Scientist: A tyrosine on one strand of the target, a restriction endonuclease from Vibrio, marks the site where a 70-residue minibinder lays its own first strand alongside.

The target sequence is: MGFSNVNGISPKEFELMVKAWFTEAGQGLTAFDAKHREKLRGSDGEYEIDVFISYEAIGLKIDVIVECKKYNYPIGRDLVQVLKSKKDSLGSNKAVLFSTSRFQSGAIEYAAKNGIALIQVVDGKVIYIQNSLFHRREFPQEIEKYAGLFWGNNVDGKLLFPLAVSTNRTFCLSSYLGL

The starting binder is: SDELQIIFLPDDDPDYVTGYVNVVKEDKVIYALARKIPASDLDDEDEVEEAMEKLLEDFEEEYADEEFDL

Folding the sequences together gives this model.
Amino acid sequence: MGFSNVNGISPKEFELMVKAWFTEAGQGLTAFDAKHREKLRGSDGEYEIDVFISYEAIGLKIDVIVECKKYNYPIGRDLVQVLKSKKDSLGSNKAVLFSTSRFQSGAIEYAAKNGIALIQVVDGKVIYIQNSLFHRREFPQEIEKYAGLFWGNNVDGKLLFPLAVSTNRTFCLSSYLGL
Amino acid sequence: SDELQIIFLPDDDPDYVTGYVNVVKEDKVIYALARKIPASDLDDEDEVEEAMEKLLEDFEEEYADEEFDL
């Protein structure tokens, strides 16, 4: 059984899918906007951001920079450090790294300590959702084509557990954005 | 009610897959377990289902004294 990268979408298609996920998640937010490949001027130069999100919450302008990496190798700390540097230069409120490949443990630790969200996109068939531990045999609930795994959850001091989210009713992007 | 998630992901060692069992409440993982599973034990649907059952047994043993709302 193949538990590997999302295959069959281009880097551009991946970026647009992520933009669409944020657009759906942000439907309750004031002045919500999402832009693809937005050029922004920071303190030390100009950056092109794969997906740039802006909205208003409690009278404040909030922005999120999103980078999408469709690589055939694990995401190391270096790539998270680059995103952290862009976040600081742009003065952005939030930063998220989306990847089709897994995150190395050092990347997860760095991101958690530096306020960078890490989301791995996977084929939904690797995720099984059940509502009982004790039924004899219970098949998983509906499996989506693609799903997000949020990394960096703290479970009794442990950070290396993925949180899978459903795109049907509650997607953690809405919660991440503050809804 | 709480949600149970089982997730299979490639391990750093290609001979293995890591199986996760998580109890999720309000978008947070509140209980979790991870086990390495030989990749050869996940070749078909019957083997995957058997692996899930074993993971759940391990999870129940690990959290035998905890209360779940599933």
């Amino acid at each position: 059984m193949g538990f590997s990268n999302v295959n069959g979408i281009s880097p551009k298609e991946f970026e647009l899918m992520v933009k669409a996920w944020f657009t759906e998640a942000g439907q309750g937010l004031t002045a919500f906007d999402a832009k693809h490949r937005e050029k922004l001027r920071g303190s030390d130069g100009e950056y092109e951001i794969d997906v740039f999100i802006s909205y208003e919450a409690i009278g404040l302008k909030i922005d999120v920079i999103v980078e999408c990496k469709k690589y055939n190798y694990p995401i190391g700390r270096d790539l998270v450090q680059v995103l952290k540097s862009k976040k600081d230069s742009l003065g952005s409120n939030k930063a998220v790294l989306f990847s089709t490949s897994r995150f190395q443990s050092g990347a997860i630790e760095y991101a958690a300590k530096n306020g960078i969200a890490l989301i791995q996109v996977v084929d939904g068939k690797v995720i099984y959702i059940q509502n009982s531990l004790f039924h004899r045999r219970e098949f998983p609930q509906e499996i989506e084509k693609y799903a997000g795994l949020f990394w960096g959850n703290n479970v009794d001091g442990k950070l290396l557990f993925p949180l899978a989210v459903s795109t049907n009713r509650t997607f953690c992007l809405s919660s991440y954005l503050g809804l | 009610s709480d949600e149970l998630q089982i997730i299979f992901l490639p391990d750093d060692d290609p001979d293995y897959v890591t199986g996760y069992v998580n109890v999720v409440k309000e978008d947070k993982v509140i209980y979790a377990l991870a086990r390495k599973i030989p990749a050869s034990d996940l070749d078909d649907e019957d083997e995957v289902e058997e692996a899930m059952e074993k993971l759940l047994e391990d999870f129940e043993e690990e959290y035998a004294d905890e209360e779940f709302d599933l």

Colleague: All structures and binding effects here are computed predictions, not measurements. Each design is compared with the reference, the best binder so far.

Scientist: What about F8L, in the binder's first strand? Phe8 touches target Phe3 and Tyr128, and shares a backbone hydrogen bond with target Val126.

Colleague: It is predicted to be tolerated, without gain, so the reference stays. Leucine keeps those contacts, suggesting that a ring is not essential here.

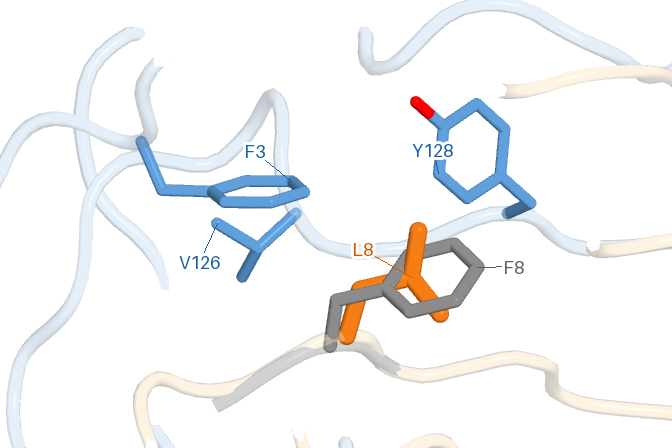
F8L, with the old side chain gray, the new one orange, and target Phe3, Val126 and Tyr128 blue. Throughout, dashed lines are the polar contacts of just the one model drawn; the discussion ignores those that don't recur across predictions.

Scientist: In the same strand, Gln5 rests against target Ala164 and hydrogen-bonds to its backbone. What does Q5M do?

Colleague: The substitution is predicted to be damaging and is dropped. Methionine touches target Ile129 and Ala164, but has no side-chain amide to make the hydrogen bond. Nonpolar contact probably cannot repay that loss.

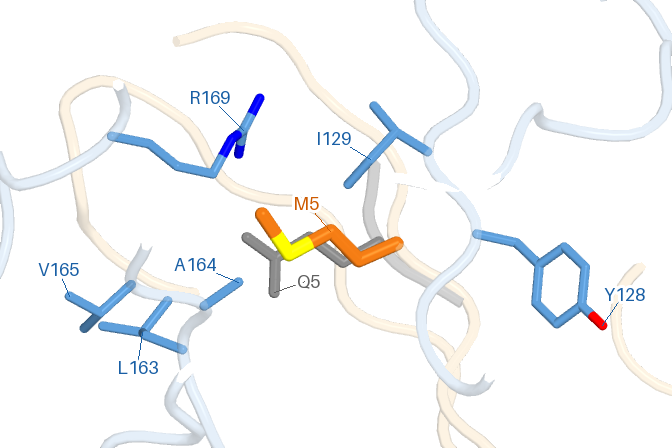
Q5M among target Ile129, Leu163, Ala164 and Arg169.

Scientist: And E3Q with Y20S? Binder Glu3 touches target Ile129, while Tyr20, in the binder's second strand, lies against target Phe161 and Pro162.

Colleague: Together they are predicted to be severely damaging, and neither is kept. No reliable bound arrangement emerges. Small, polar serine may leave the Phe161 patch uncovered, but the two effects cannot be separated.

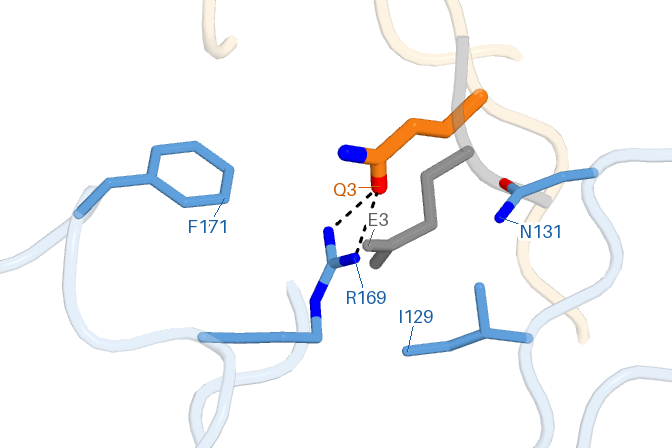
E3Q with target Ile129, Asn131, Arg169 and Phe171.

Scientist: Another design combines I7K and V48A. First-strand Ile7 contacts target Ile127, Leu149 and Pro162, and Val48, in the binder's helix, grazes target Tyr128.

Colleague: That pair is predicted to be very damaging, so the reference stands. The binder cannot be placed with confidence. Burying a charged lysine among nonpolar residues is a plausible cost, though V48A may contribute.

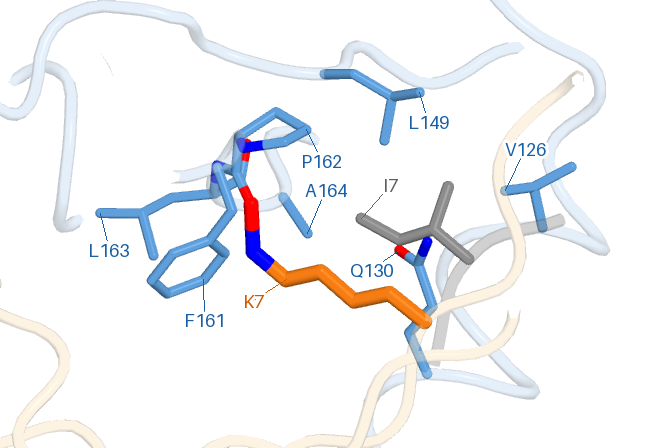
I7K near target Leu149, Phe161 and Pro162.

Scientist: How about F59W? Phe59 sits in the binder's helix, without consistent target contact.

Colleague: Tryptophan is predicted to be tolerated, but is not adopted. Its larger ring only brushes target Leu133, probably too lightly to matter.

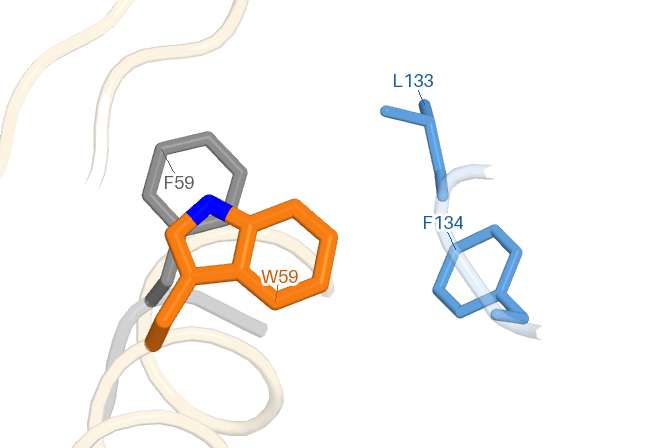
F59W beside target Leu133 and Phe134.

Scientist: Tyr31, in the binder's third strand, also lacks a regular target partner. What happens with Y31L?

Colleague: The predicted effect is neutral, leaving the reference unchanged. Leucine just reaches target Val155, so this position seems peripheral.

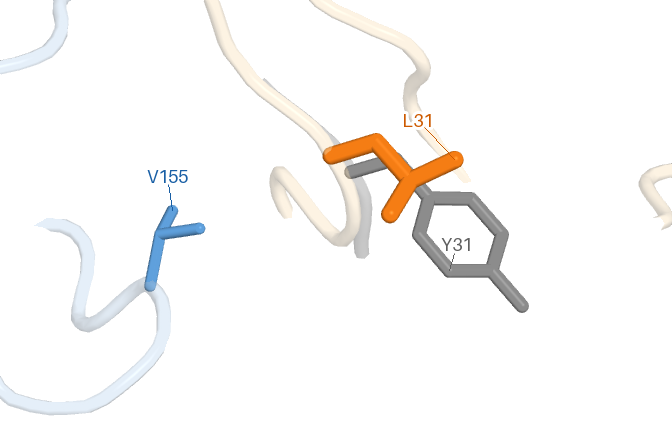
Y31L with target Val155.

Scientist: Back in the first strand, Ile6 pairs its backbone with target Tyr128. What about I6V?

Colleague: It is predicted to be tolerated, with no advantage to carry forward. Valine keeps the backbone bond, and both side chains are beta-branched and suit strands, which may explain the similarity.

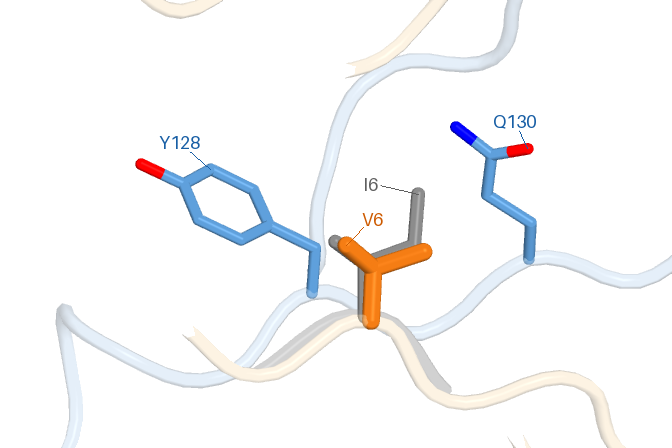
I6V opposite target Tyr128 and Gln130.

Scientist: And I6Y with S40E? Ile6 has that backbone bond, while Ser40, in a binder loop, has no lasting target contact.

Colleague: This design is predicted to be strongly advantageous, and both substitutions enter the reference. Tyr6 keeps the bond and adds packing against target Tyr128, while Glu40 finds no stable partner. Aromatic contact is a likely contributor, but the pair alone cannot assign credit.

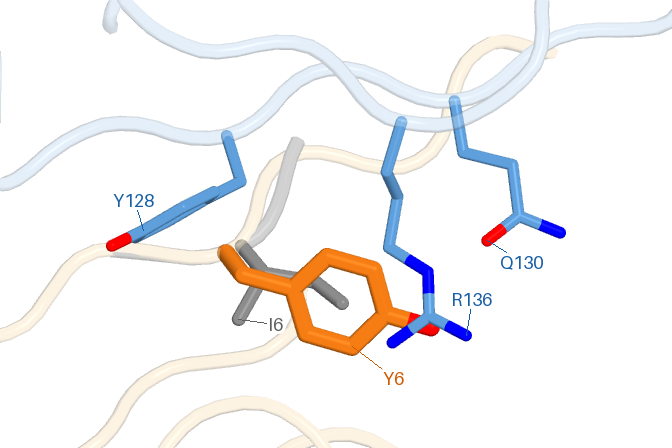
I6Y with target Tyr128, Gln130 and Arg136.

Scientist: Then what does Y6I do, removing the ring that touches target Tyr128 while keeping binder Glu40?

Colleague: The reversal is predicted to be damaging, so Tyr6 stays. The backbone bond survives, but the packing goes. Binder Gln5 also loses target Ile129, and binder Asp27 loses target Phe171. This isolates a benefit from Tyr6, probably its broad ring surface, without showing that Glu40 contributes nothing.

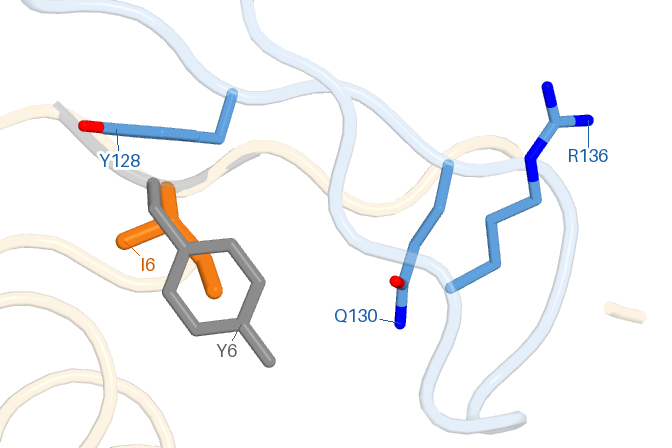
Y6I with target Tyr128, Gln130 and Arg136.

Scientist: In the reference, first-strand Leu4 touches target Gln130 and pairs with its backbone. How does L4I fare?

Colleague: It is predicted to be tolerated, and leucine remains. Isoleucine keeps both interactions and also reaches target Leu133. Either nonpolar shape seems adequate, and an added contact need not improve a design.

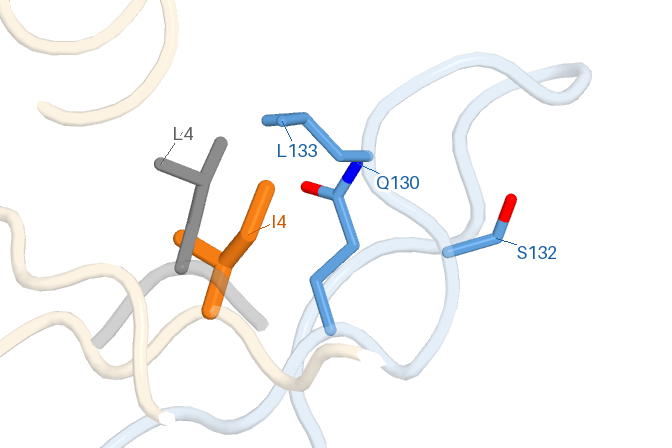
L4I beside target Gln130, Ser132 and Leu133.

Scientist: What about Y20R, where the binder's tyrosine covers target Phe161 and Pro162?

Colleague: Arginine is predicted to be damaging and is set aside. It keeps only Pro162, and binder Ile7, Leu9 and Val29 lose target Pro162, Trp151 and Asn153, respectively. Gains elsewhere, including a salt bridge from binder Glu3 to target Arg169, do not compensate. A ring probably suits this nonpolar patch better than a flexible, charged chain.

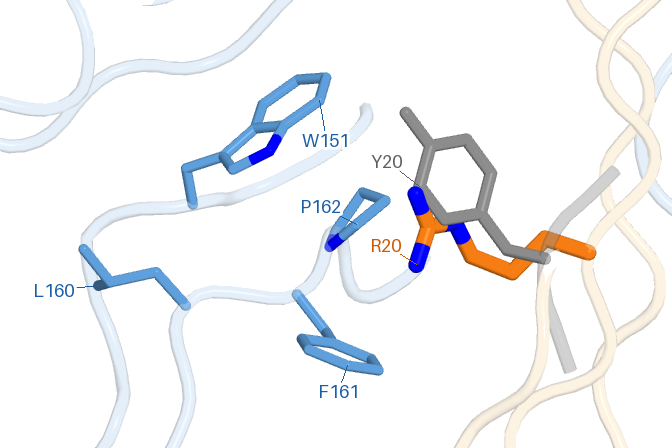
Y20R near target Trp151, Phe161 and Pro162.

Scientist: Leu42, in a binder loop, leans on target Phe3. What follows from L42E?

Colleague: The change is predicted to be damaging, so Leu42 stays. Glutamate touches target Met1 and hydrogen-bonds to the Phe3 backbone, but the packing against Phe3 disappears, and binder Gln5 loses target Ile129. The new bond may not cover the cost of drawing a charge away from water.

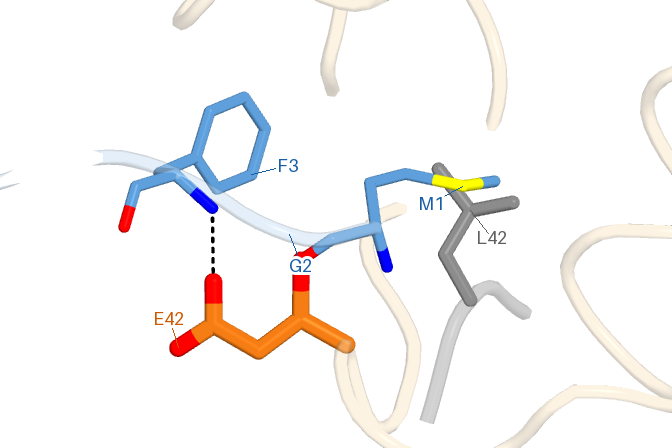
L42E with target Met1, Gly2 and Phe3, the old binder superimposed on the new pose.

Scientist: Consider Q5K with A32P. Binder Gln5 touches target Ile129 and Ala164, bonding to the latter's backbone. Third-strand Ala32 contacts target Val155 and Phe161.

Colleague: The combination is predicted to be highly damaging and is discarded. There is no dependable complex to inspect. Proline lacks the backbone NH used in strand pairing, and lysine may not reproduce glutamine's bond, so either could be responsible.

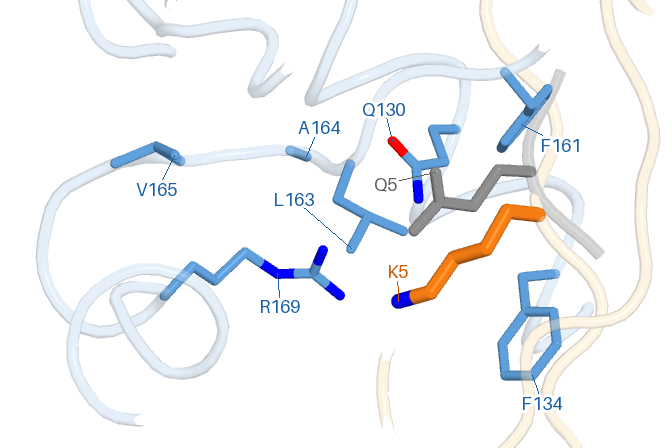
Q5K among target Leu163, Ala164 and Arg169.

Scientist: Asn22, in the binder's second strand, hydrogen-bonds to the backbone of target Pro162. What about N22I?

Colleague: Isoleucine is predicted to be advantageous and joins the reference. It trades that bond for contact with target Phe161. Binder Glu3 gains a salt bridge to target Arg169 and binder Phe8 reaches target Met1, while binder Val24 loses target Leu163. A nonpolar, strand-favoring residue probably fits better beside the phenylalanine, though those other shifts may matter.

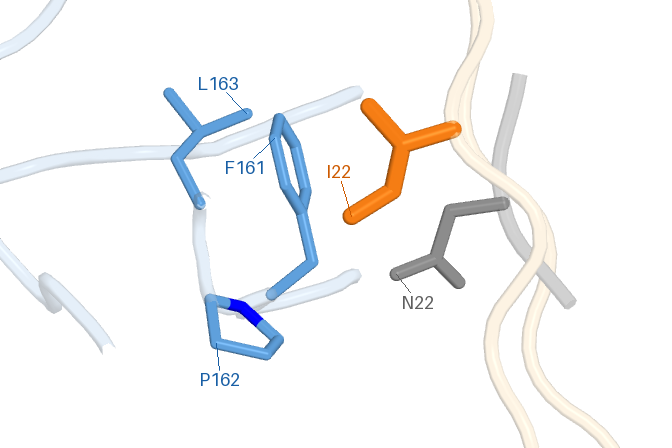
N22I with target Phe161, Pro162 and Leu163.

Scientist: And E26D? Glu26 lies in a binder loop and makes no persistent target contact.

Colleague: This substitution is predicted to be advantageous and is carried forward. Aspartate keeps the charge on a shorter side chain and also lacks a regular partner, so the contacts do not explain the gain.

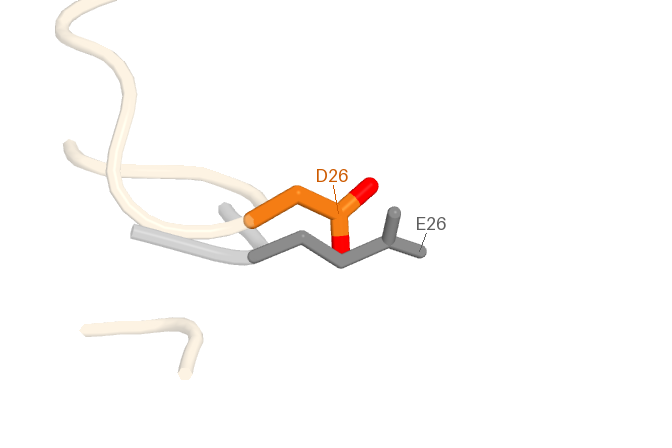
E26D, with no target residue near enough to be drawn.

Scientist: Binder Tyr6 now touches target Pro140 as well as Tyr128. What does Y6F do?

Colleague: Removing the hydroxyl is predicted to be tolerated, and the reference keeps tyrosine. Phenylalanine loses Pro140 but retains the backbone bond and packing with Tyr128. The ring appears to be what matters, offering contact that isoleucine and valine lack.

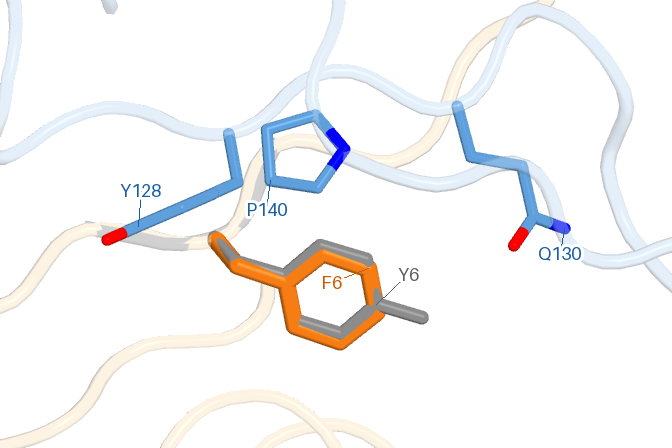
Y6F beside target Tyr128, Gln130 and Pro140.

Scientist: In the binder's helix, Glu49 rests against target Phe139. How about E49Q?

Colleague: Little change is predicted: it is tolerated but not retained. Glutamine keeps that contact, and binder Leu70 picks up target Leu133. The similar shape seems sufficient, with or without charge.

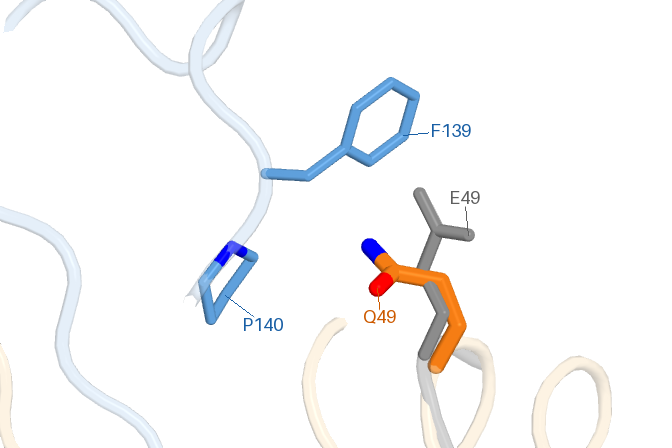
E49Q with target Phe139 and Pro140.

Scientist: What about Y6N with A34P? Binder Tyr6 pairs with target Tyr128 and touches both it and Pro140, while third-strand Ala34 skims target Leu159.

Colleague: This design is predicted to be severely damaging, and the reference holds. No trustworthy placement is found. Losing the ring and putting proline into a strand are both plausible causes, and neither is isolated.

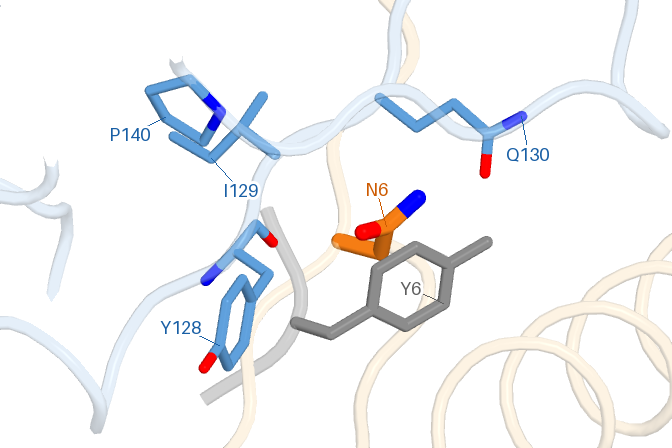
Y6N among target Tyr128, Ile129, Gln130 and Pro140.

Scientist: Which design is best overall?

Colleague: The one carrying I6Y, N22I, E26D and S40E. Together they are predicted to be strongly advantageous over the start, and the interface is modelled with confidence.

Its sequence is: SDELQYIFLPDDDPDYVTGYVIVVKDDKVIYALARKIPAEDLDDEDEVEEAMEKLLEDFEEEYADEEFDL

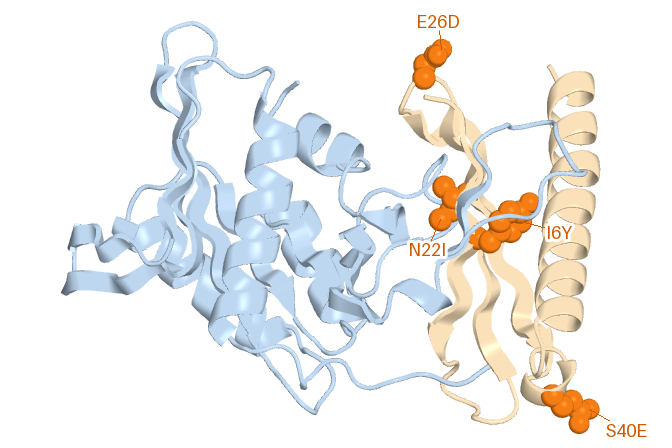
The final complex, with the target pale blue, the binder pale orange, and side chains differing from the start as orange spheres.

Scientist: So what does this target want from a binder?

Colleague: The predictions favor a strand whose positions 4, 6 and 8 pair with the backbones of target Gln130, Tyr128 and Val126. Position 6 does best with an aromatic ring against Tyr128, while 4 accepts leucine or isoleucine, and 8 phenylalanine or leucine. On the strand's other face, glutamine is favored at 5 to bond with target Ala164, and nonpolar Ile7 and Leu9 cover the area around target Leu149.

Around target Phe161, the predictions favor tyrosine at binder position 20 and isoleucine at 22. Near the target's amino terminus, they prefer leucine to glutamate at binder position 42. Binder Asp26 helps for unclear reasons, and Glu40's own contribution is unresolved.

They argue against exchanging Gln5 for methionine or putting charges on those nonpolar patches. Lysine at 7 and prolines in the third strand also deserve caution, although that evidence comes only from paired substitutions.